# Side-chain preferences of a nanobody directed at a Sel1 repeat protein

The target is a Sel1 repeat family protein from Beggiatoa, and the sequence used here may represent only one of its domains.

Target sequence: MMNLEKTDFSKTYWQAEQGNAEAQYQLGLMYSEGEATQQNFDRALFWLSKAARQGHPKAHYSLVLLRQIQRTQKRALQ

The binder is a nanobody (VHH) of 123 residues, which starts as: QVQLQESGGGLVQAGGSLRLSCTASGRLSSDYLLGWFRQAPGKDREFVAAITWGGGSSDNAGSVKGRFTISRDNAKNTVYLQMNSLKPEDTAVYYCAASDIGSSLSLRGKTYWGQGTQVTVSS

The site on the target is mostly helical. Its nonpolar side chains include Leu29, Tyr61, Val64, Leu65, Leu66 and Ile69, accompanied by polar or charged residues such as Glu33, His60, Gln68, Thr72, Arg75 and, in a loop, Glu35. The nanobody meets it with all three complementarity-determining regions (CDRs) and part of its framework.

All structures and binding effects described here are predicted by computation, and none has been measured. Each step mutates the current lead, the best binder up to that point, and is judged against it. Residues are numbered sequentially along each chain, without an antibody numbering scheme.

1. Under Leu105→Ile, the predicted affinity moves downward. In the starting design, this CDR3 leucine rests against target Ile69, Thr72 and Gln73, whereas the variant cannot be placed reliably. Isoleucine is similarly hydrophobic but branches nearer the backbone, so shape may matter here. The starting design remains the current lead.

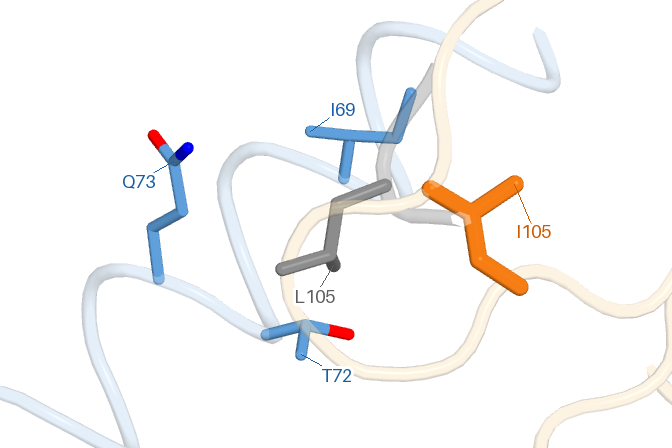
Leu105→Ile, with the old side chain in gray, the new one in orange, and target Ile69, Thr72 and Gln73 in blue. Here and below, any dashes link polar atoms that lie close in one sampled model; the text goes by what most predictions agree on, which may be fewer bonds.

2. Set against the current lead, the variant combining Asp31→Thr and Leu105→Thr is predicted to bind more weakly. Threonine cannot replace the salt bridge from CDR1 Asp31 to target Arg75, and it offers target Ile69 less nonpolar surface than Leu105 does. Either loss could be responsible, and no dependable binding geometry emerges to separate them.

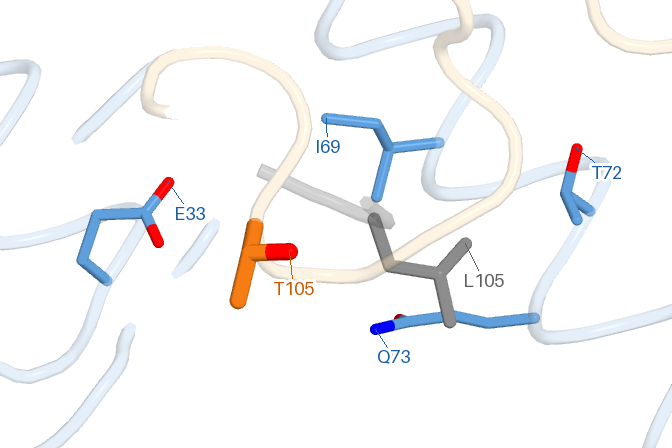
Leu105→Thr, laid onto the earlier pose beside target Glu33, Ile69, Thr72 and Gln73.

3. For Ser30→Trp, the prediction is a probable gain in affinity. This CDR1 serine has no lasting contact with the target, while tryptophan reaches target Arg75. A broad indole ring lies well against arginine, which plausibly explains the benefit in this design. Trp30 is carried forward.

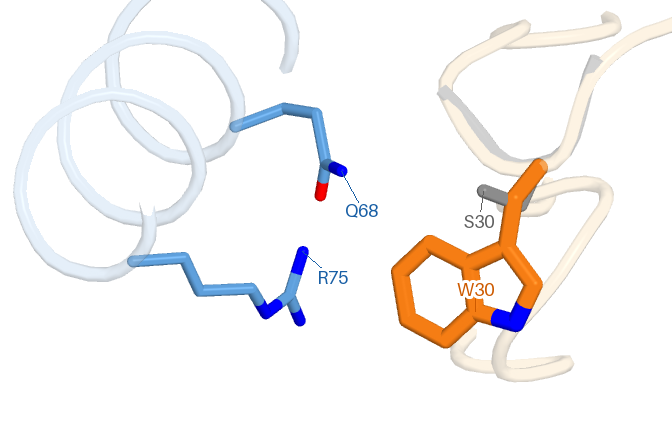
Ser30→Trp, with target Gln68 and Arg75.

4. With Ala50→Lys and Asp59→Asn, the computed affinity falls steeply. In the current lead's CDR2, Ala50 sits against target Tyr61, while Asp59 hydrogen-bonds to target His60 and touches target Val64. The variant finds no reliable placement. A long, charged lysine may not fit where alanine does, but removing the aspartate's charge could also contribute.

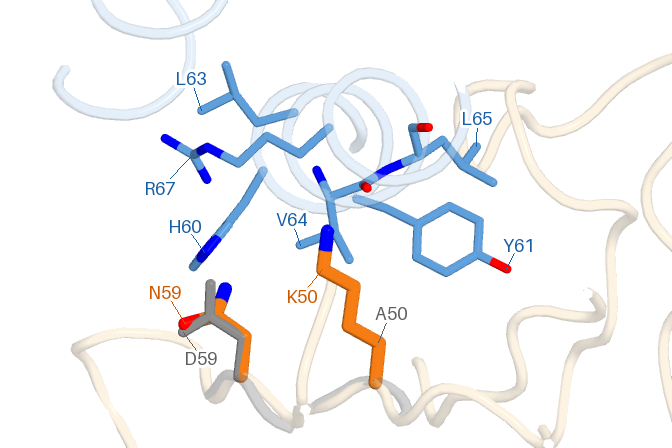
Ala50→Lys and Asp59→Asn, laid onto the earlier pose near target His60, Tyr61, Val64 and Leu65.

5. The variant carrying Asp31→Ala and Leu107→Glu is modelled as a weaker binder than the current lead. Alanine gives up the salt bridge to target Arg75. In CDR3, Leu107 nestles among target Leu29, Ser32, Ser62, Leu65, Leu66 and Ile69, with its backbone hydrogen-bonded to target Glu33. The variant docks differently, and its glutamate only grazes target Arg43. A charge probably suits this largely nonpolar pocket poorly, although the step does not separate the two mutations.

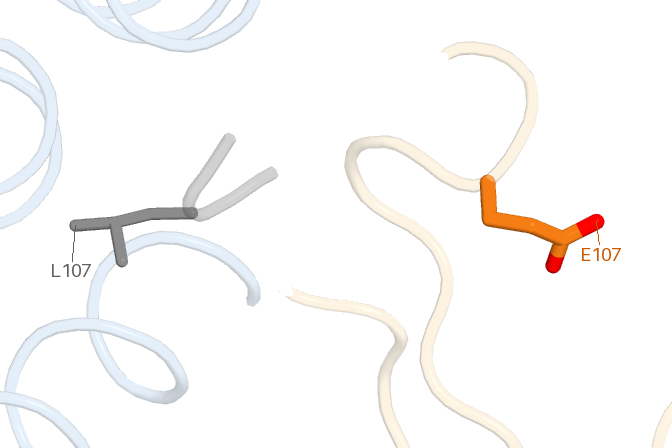
Leu107→Glu, with the old binder laid onto the new pose and no target residue near enough to draw.

6. Ala97→Val together with Ser99→Asp reads as a likely gain in predicted affinity. In CDR3, Ala97 scarcely reaches target Tyr61, whereas the larger valine settles against it. Asp99 keeps the hydrogen bond that serine makes to that tyrosine and adds packing against target Tyr61 and Leu65. Elsewhere, binder Thr52 gains contact with target Gln68, and binder Arg108 with target Glu33. Closer packing around the tyrosine is a reasonable explanation, though neither mutation can be credited alone. Both join the current lead.

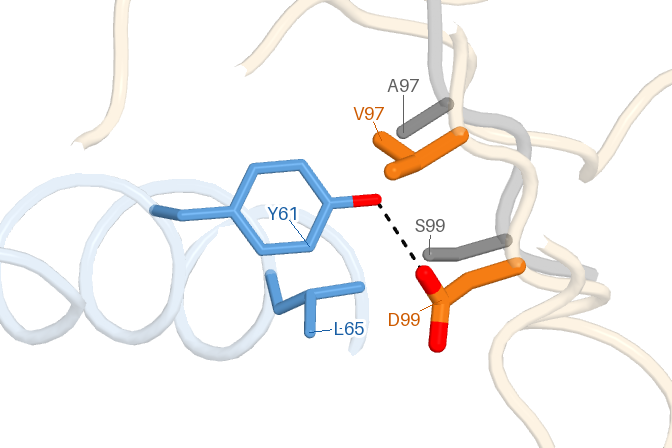
Ala97→Val and Ser99→Asp, with target Tyr61 and Leu65.

7. Under Ile101→Leu, the predicted affinity drops sharply. Both side chains at this CDR3 position lie against target Leu65, Gln68 and Ile69, so the contacts do not explain the loss. Isoleucine's branching may fit the helix surface or support the loop better.

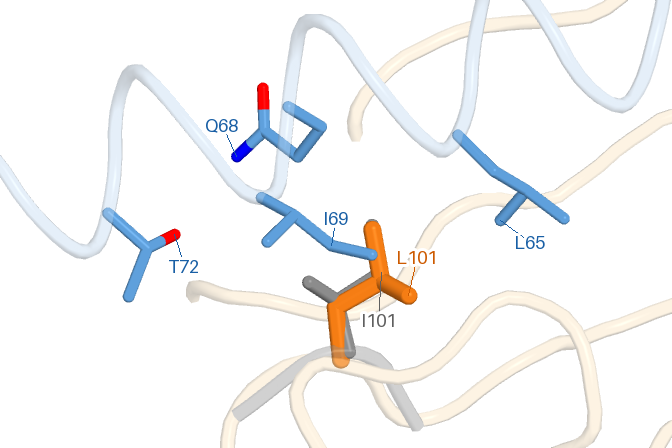
Ile101→Leu, with target Leu65, Gln68, Ile69 and Thr72.

8. Compared with the current lead, the Leu107→Ile variant is expected to bind less tightly. Isoleucine keeps the backbone hydrogen bond to target Glu33 and still meets target Leu29, Ser32, Leu65 and Leu66, but loses target Ser62. Moving the branch toward the backbone seems to leave the pocket less well filled.

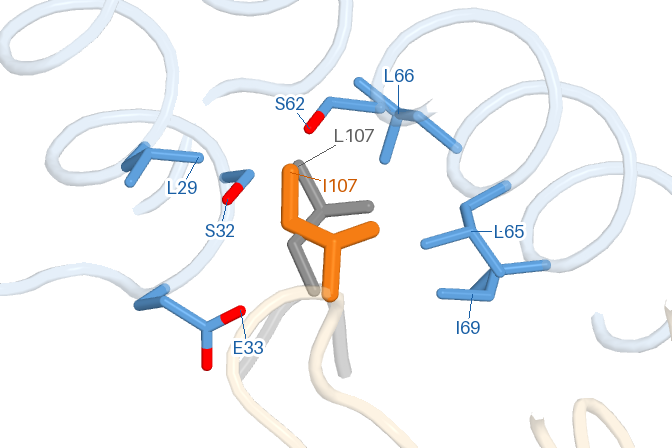
Leu107→Ile among target Leu29, Ser32, Glu33, Ser62, Leu65, Leu66 and Ile69.

9. For Ser106→Pro with Leu107→Ile, the prediction points to a large loss of affinity. Binder Ser106 hydrogen-bonds to target Glu33, whereas proline, which has no hydrogen-bond donor, merely leans on it. Ile107 touches target Ser32, Leu66 and Ile69, without leucine's contacts to target Leu29, Ser62 and Leu65. Binder Arg108 gains a backbone hydrogen bond to target Glu33 but stops packing against target Glu35, and binder Leu105 leaves target Thr72. Since the loss exceeds that from Leu107→Ile alone, proline probably adds to the damage by rearranging the loop.

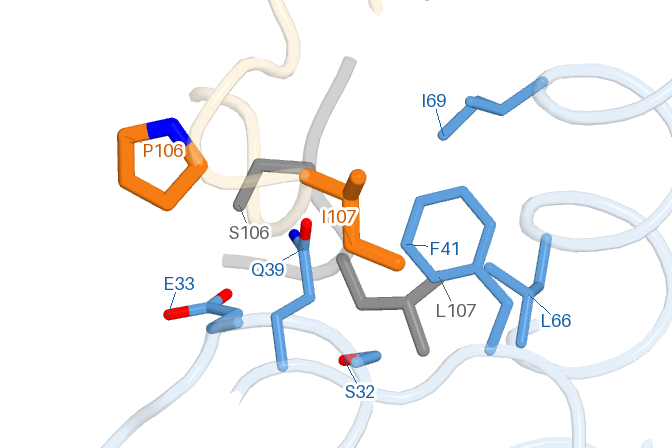
Ser106→Pro and Leu107→Ile, with the old binder laid onto the new pose near target Ser32, Glu33, Leu66 and Ile69.

10. With Ser106→Leu, the modelled affinity moves far downward. Leucine lacks the hydroxyl with which serine can bond to target Glu33, and the variant has no trustworthy bound arrangement. Together with the proline result, this suggests that the position needs a small hydrogen-bond donor.

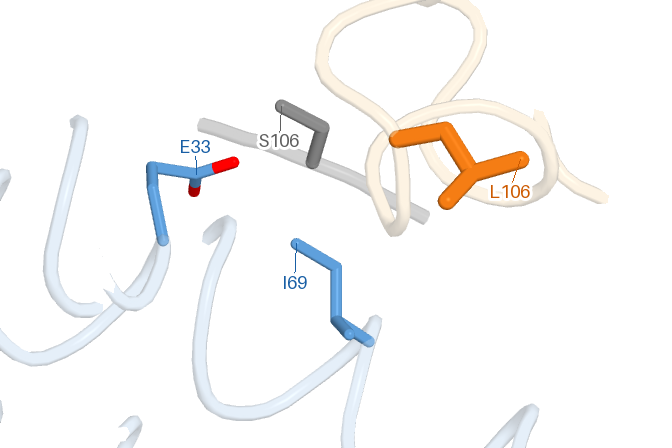
Ser106→Leu, laid onto the earlier pose beside target Glu33 and Ile69.

11. Relative to the current lead, the Leu107→Tyr variant is predicted to bind much more weakly. Tyrosine contacts target Ser32, Glu33, Leu66 and Ile69, but loses target Leu29, Ser62 and Leu65 and the backbone hydrogen bond to Glu33. Binder Arg108 gains such a bond while losing its packing against target Leu29 and Glu35, and binder Asp31 loses its salt bridge to target Arg75. The ring appears too bulky to sit where leucine does.

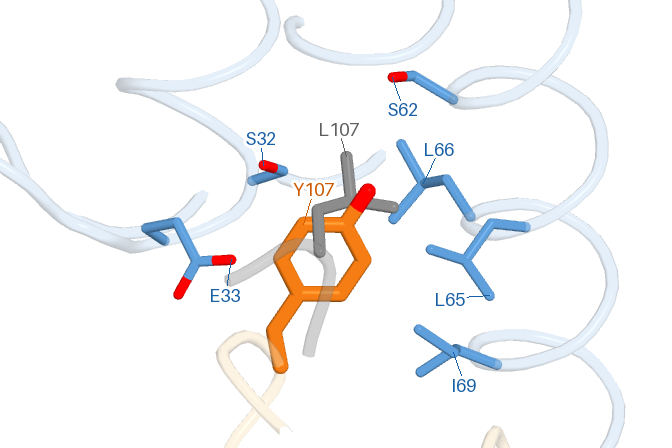
Leu107→Tyr, with the old binder laid onto the new pose among target Ser32, Glu33, Ser62, Leu65, Leu66 and Ile69.

12. The computed verdict on Leu33→Val is a probable gain in affinity. This CDR1 position stays against target Tyr61 and Leu65 and exchanges target Val64 for Gln68. Binder Asp31 now touches and hydrogen-bonds to target Thr72, and binder Ala50 reaches target Val64. In return, binder Thr52 parts from target Gln68, and binder Asp59 from target Val64. The shorter side chain may let the surrounding loops settle more favorably on the helix. Val33 is carried forward.

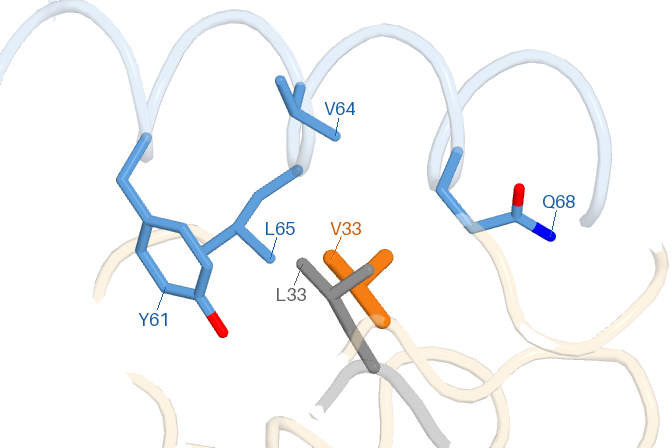
Leu33→Val, with target Tyr61, Val64, Leu65 and Gln68.

13. Under Gly109→Ala, the predicted affinity is essentially unchanged. Neither residue at this CDR3 position makes a persistent contact with the target, so the added methyl group apparently has little to act on. The current lead keeps glycine.

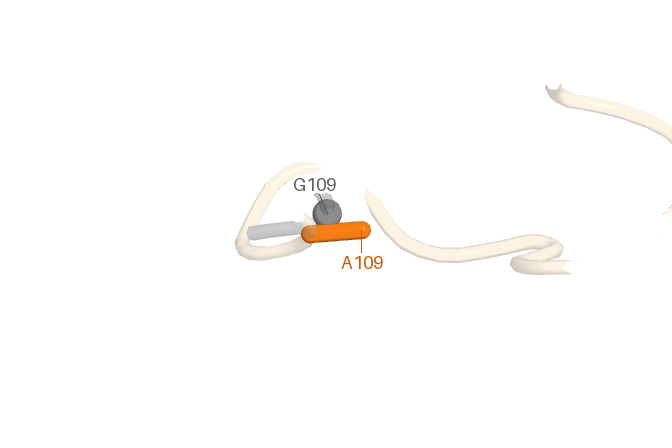
Gly109→Ala, with no target residue near enough to draw.

14. The Trp30→Ser variant and the current lead are expected to bind about equally well. Tryptophan lies against target Arg75, while the restored serine only brushes target Gln68 and Arg75. The advantage seen in step 3 thus seems to depend on context, perhaps fading with the mutations since adopted at binder positions 33, 97 and 99. Trp30 is retained.

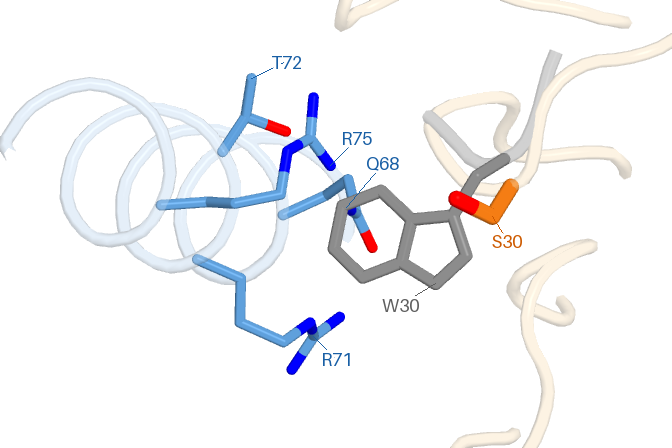
Trp30→Ser, with target Gln68, Arg71, Thr72 and Arg75.

15. For Asp59→Leu with Arg108→Lys, a large loss of affinity is the predicted result. Leucine's side chain cannot reproduce the hydrogen bond from Asp59 to target His60. In CDR3, Arg108 lies along target Leu29, Glu33 and Glu35 and forms a salt bridge with the last, and lysine keeps the charge without the broad guanidinium group. The variant cannot be positioned with confidence, and either mutation, or both, could be responsible.

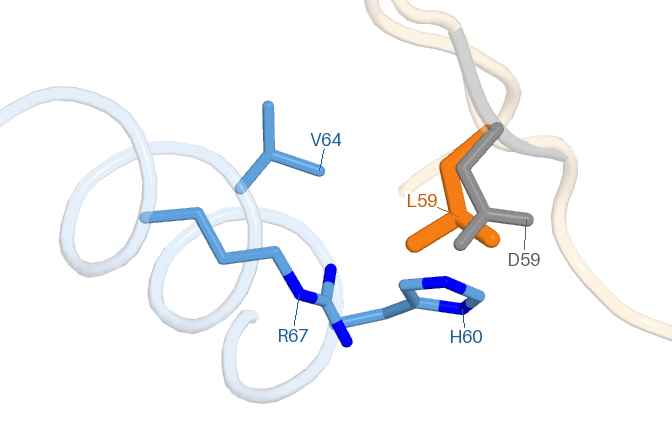
Asp59→Leu, laid onto the earlier pose near target His60, Val64 and Arg67.

16. With Leu107→Glu alone, the computed affinity falls a long way. The current lead's leucine occupies the pocket lined by target Leu29, Leu65, Leu66 and Ile69, whereas the variant yields no credible bound structure. This isolates a mutation that was paired in step 5. Burying a carboxylate among nonpolar side chains, close to target Glu33, is probably too costly.

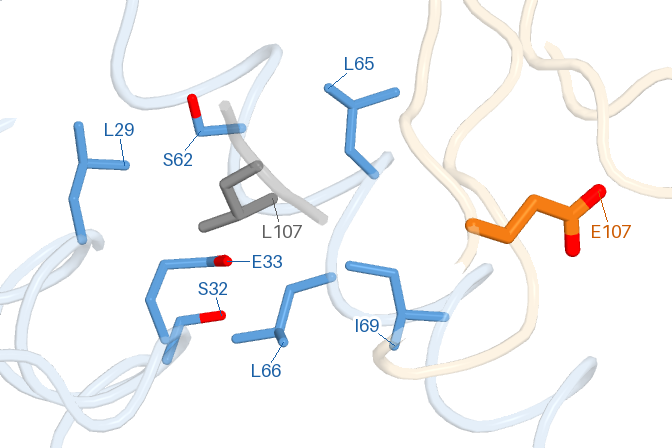
Leu107→Glu, laid onto the earlier pose among target Leu29, Ser32, Glu33, Ser62, Leu65, Leu66 and Ile69.

17. Ala98→Asn probably makes no real difference to predicted affinity. Both residues at this CDR3 position only skim target Tyr61, and the loss of a contact between binder Phe37 and target Lys58 carries no evident cost. The current lead keeps alanine.

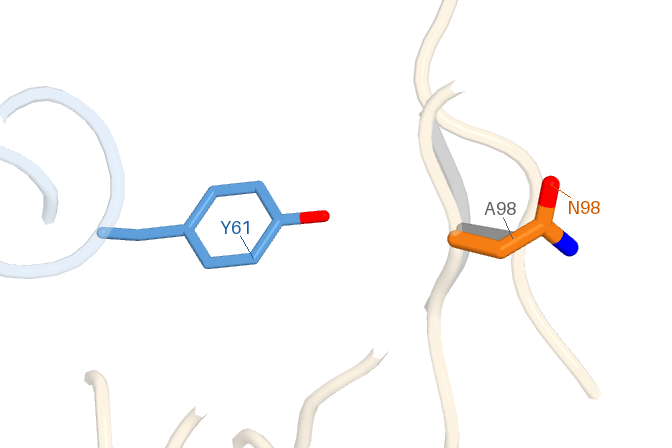
Ala98→Asn, with target Tyr61.

The best design overall is the one reached in step 12, carrying Ser30→Trp, Leu33→Val, Ala97→Val and Ser99→Asp. It is predicted to bind far better than the starting nanobody, and its interface is modelled with confidence.

Final sequence: QVQLQESGGGLVQAGGSLRLSCTASGRLSWDYVLGWFRQAPGKDREFVAAITWGGGSSDNAGSVKGRFTISRDNAKNTVYLQMNSLKPEDTAVYYCVADDIGSSLSLRGKTYWGQGTQVTVSS

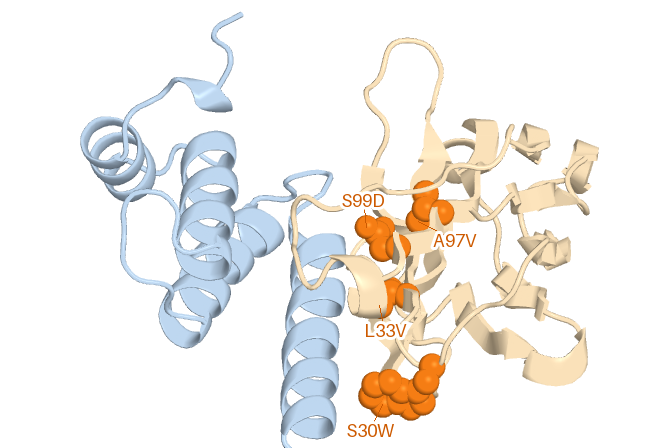
The final complex, with the target in pale blue, the binder in pale orange and the side chains that differ from the start as orange spheres.

The predictions favor a binder whose CDR3 matches the target's nonpolar surface closely in shape. Leucine at binder position 107 outperforms every replacement tried in the pocket around target Leu29, Leu65 and Leu66. Isoleucine is preferred at 101 and leucine at 105, and at all three positions even exchanging these isomers is unfavorable. Beside them, a small donor, Ser106, suits target Glu33. Binder Arg108 and Asp59, facing target Glu35 and His60 respectively, appear worth keeping, although neither is tested alone.

Around target Tyr61, the predictions favor valine at binder position 33 and the pair Val97 and Asp99, with the small Ala50 probably best left in place. Tryptophan at 30 helps early but is dispensable in the final design, while positions 98 and 109 tolerate the mutations tried without benefit. The changes to avoid, by the same predictions, are a negative charge or a bulky ring at 107, loss of the small hydrogen-bonding side chain at 106, and altered branching at 101, 105 or 107.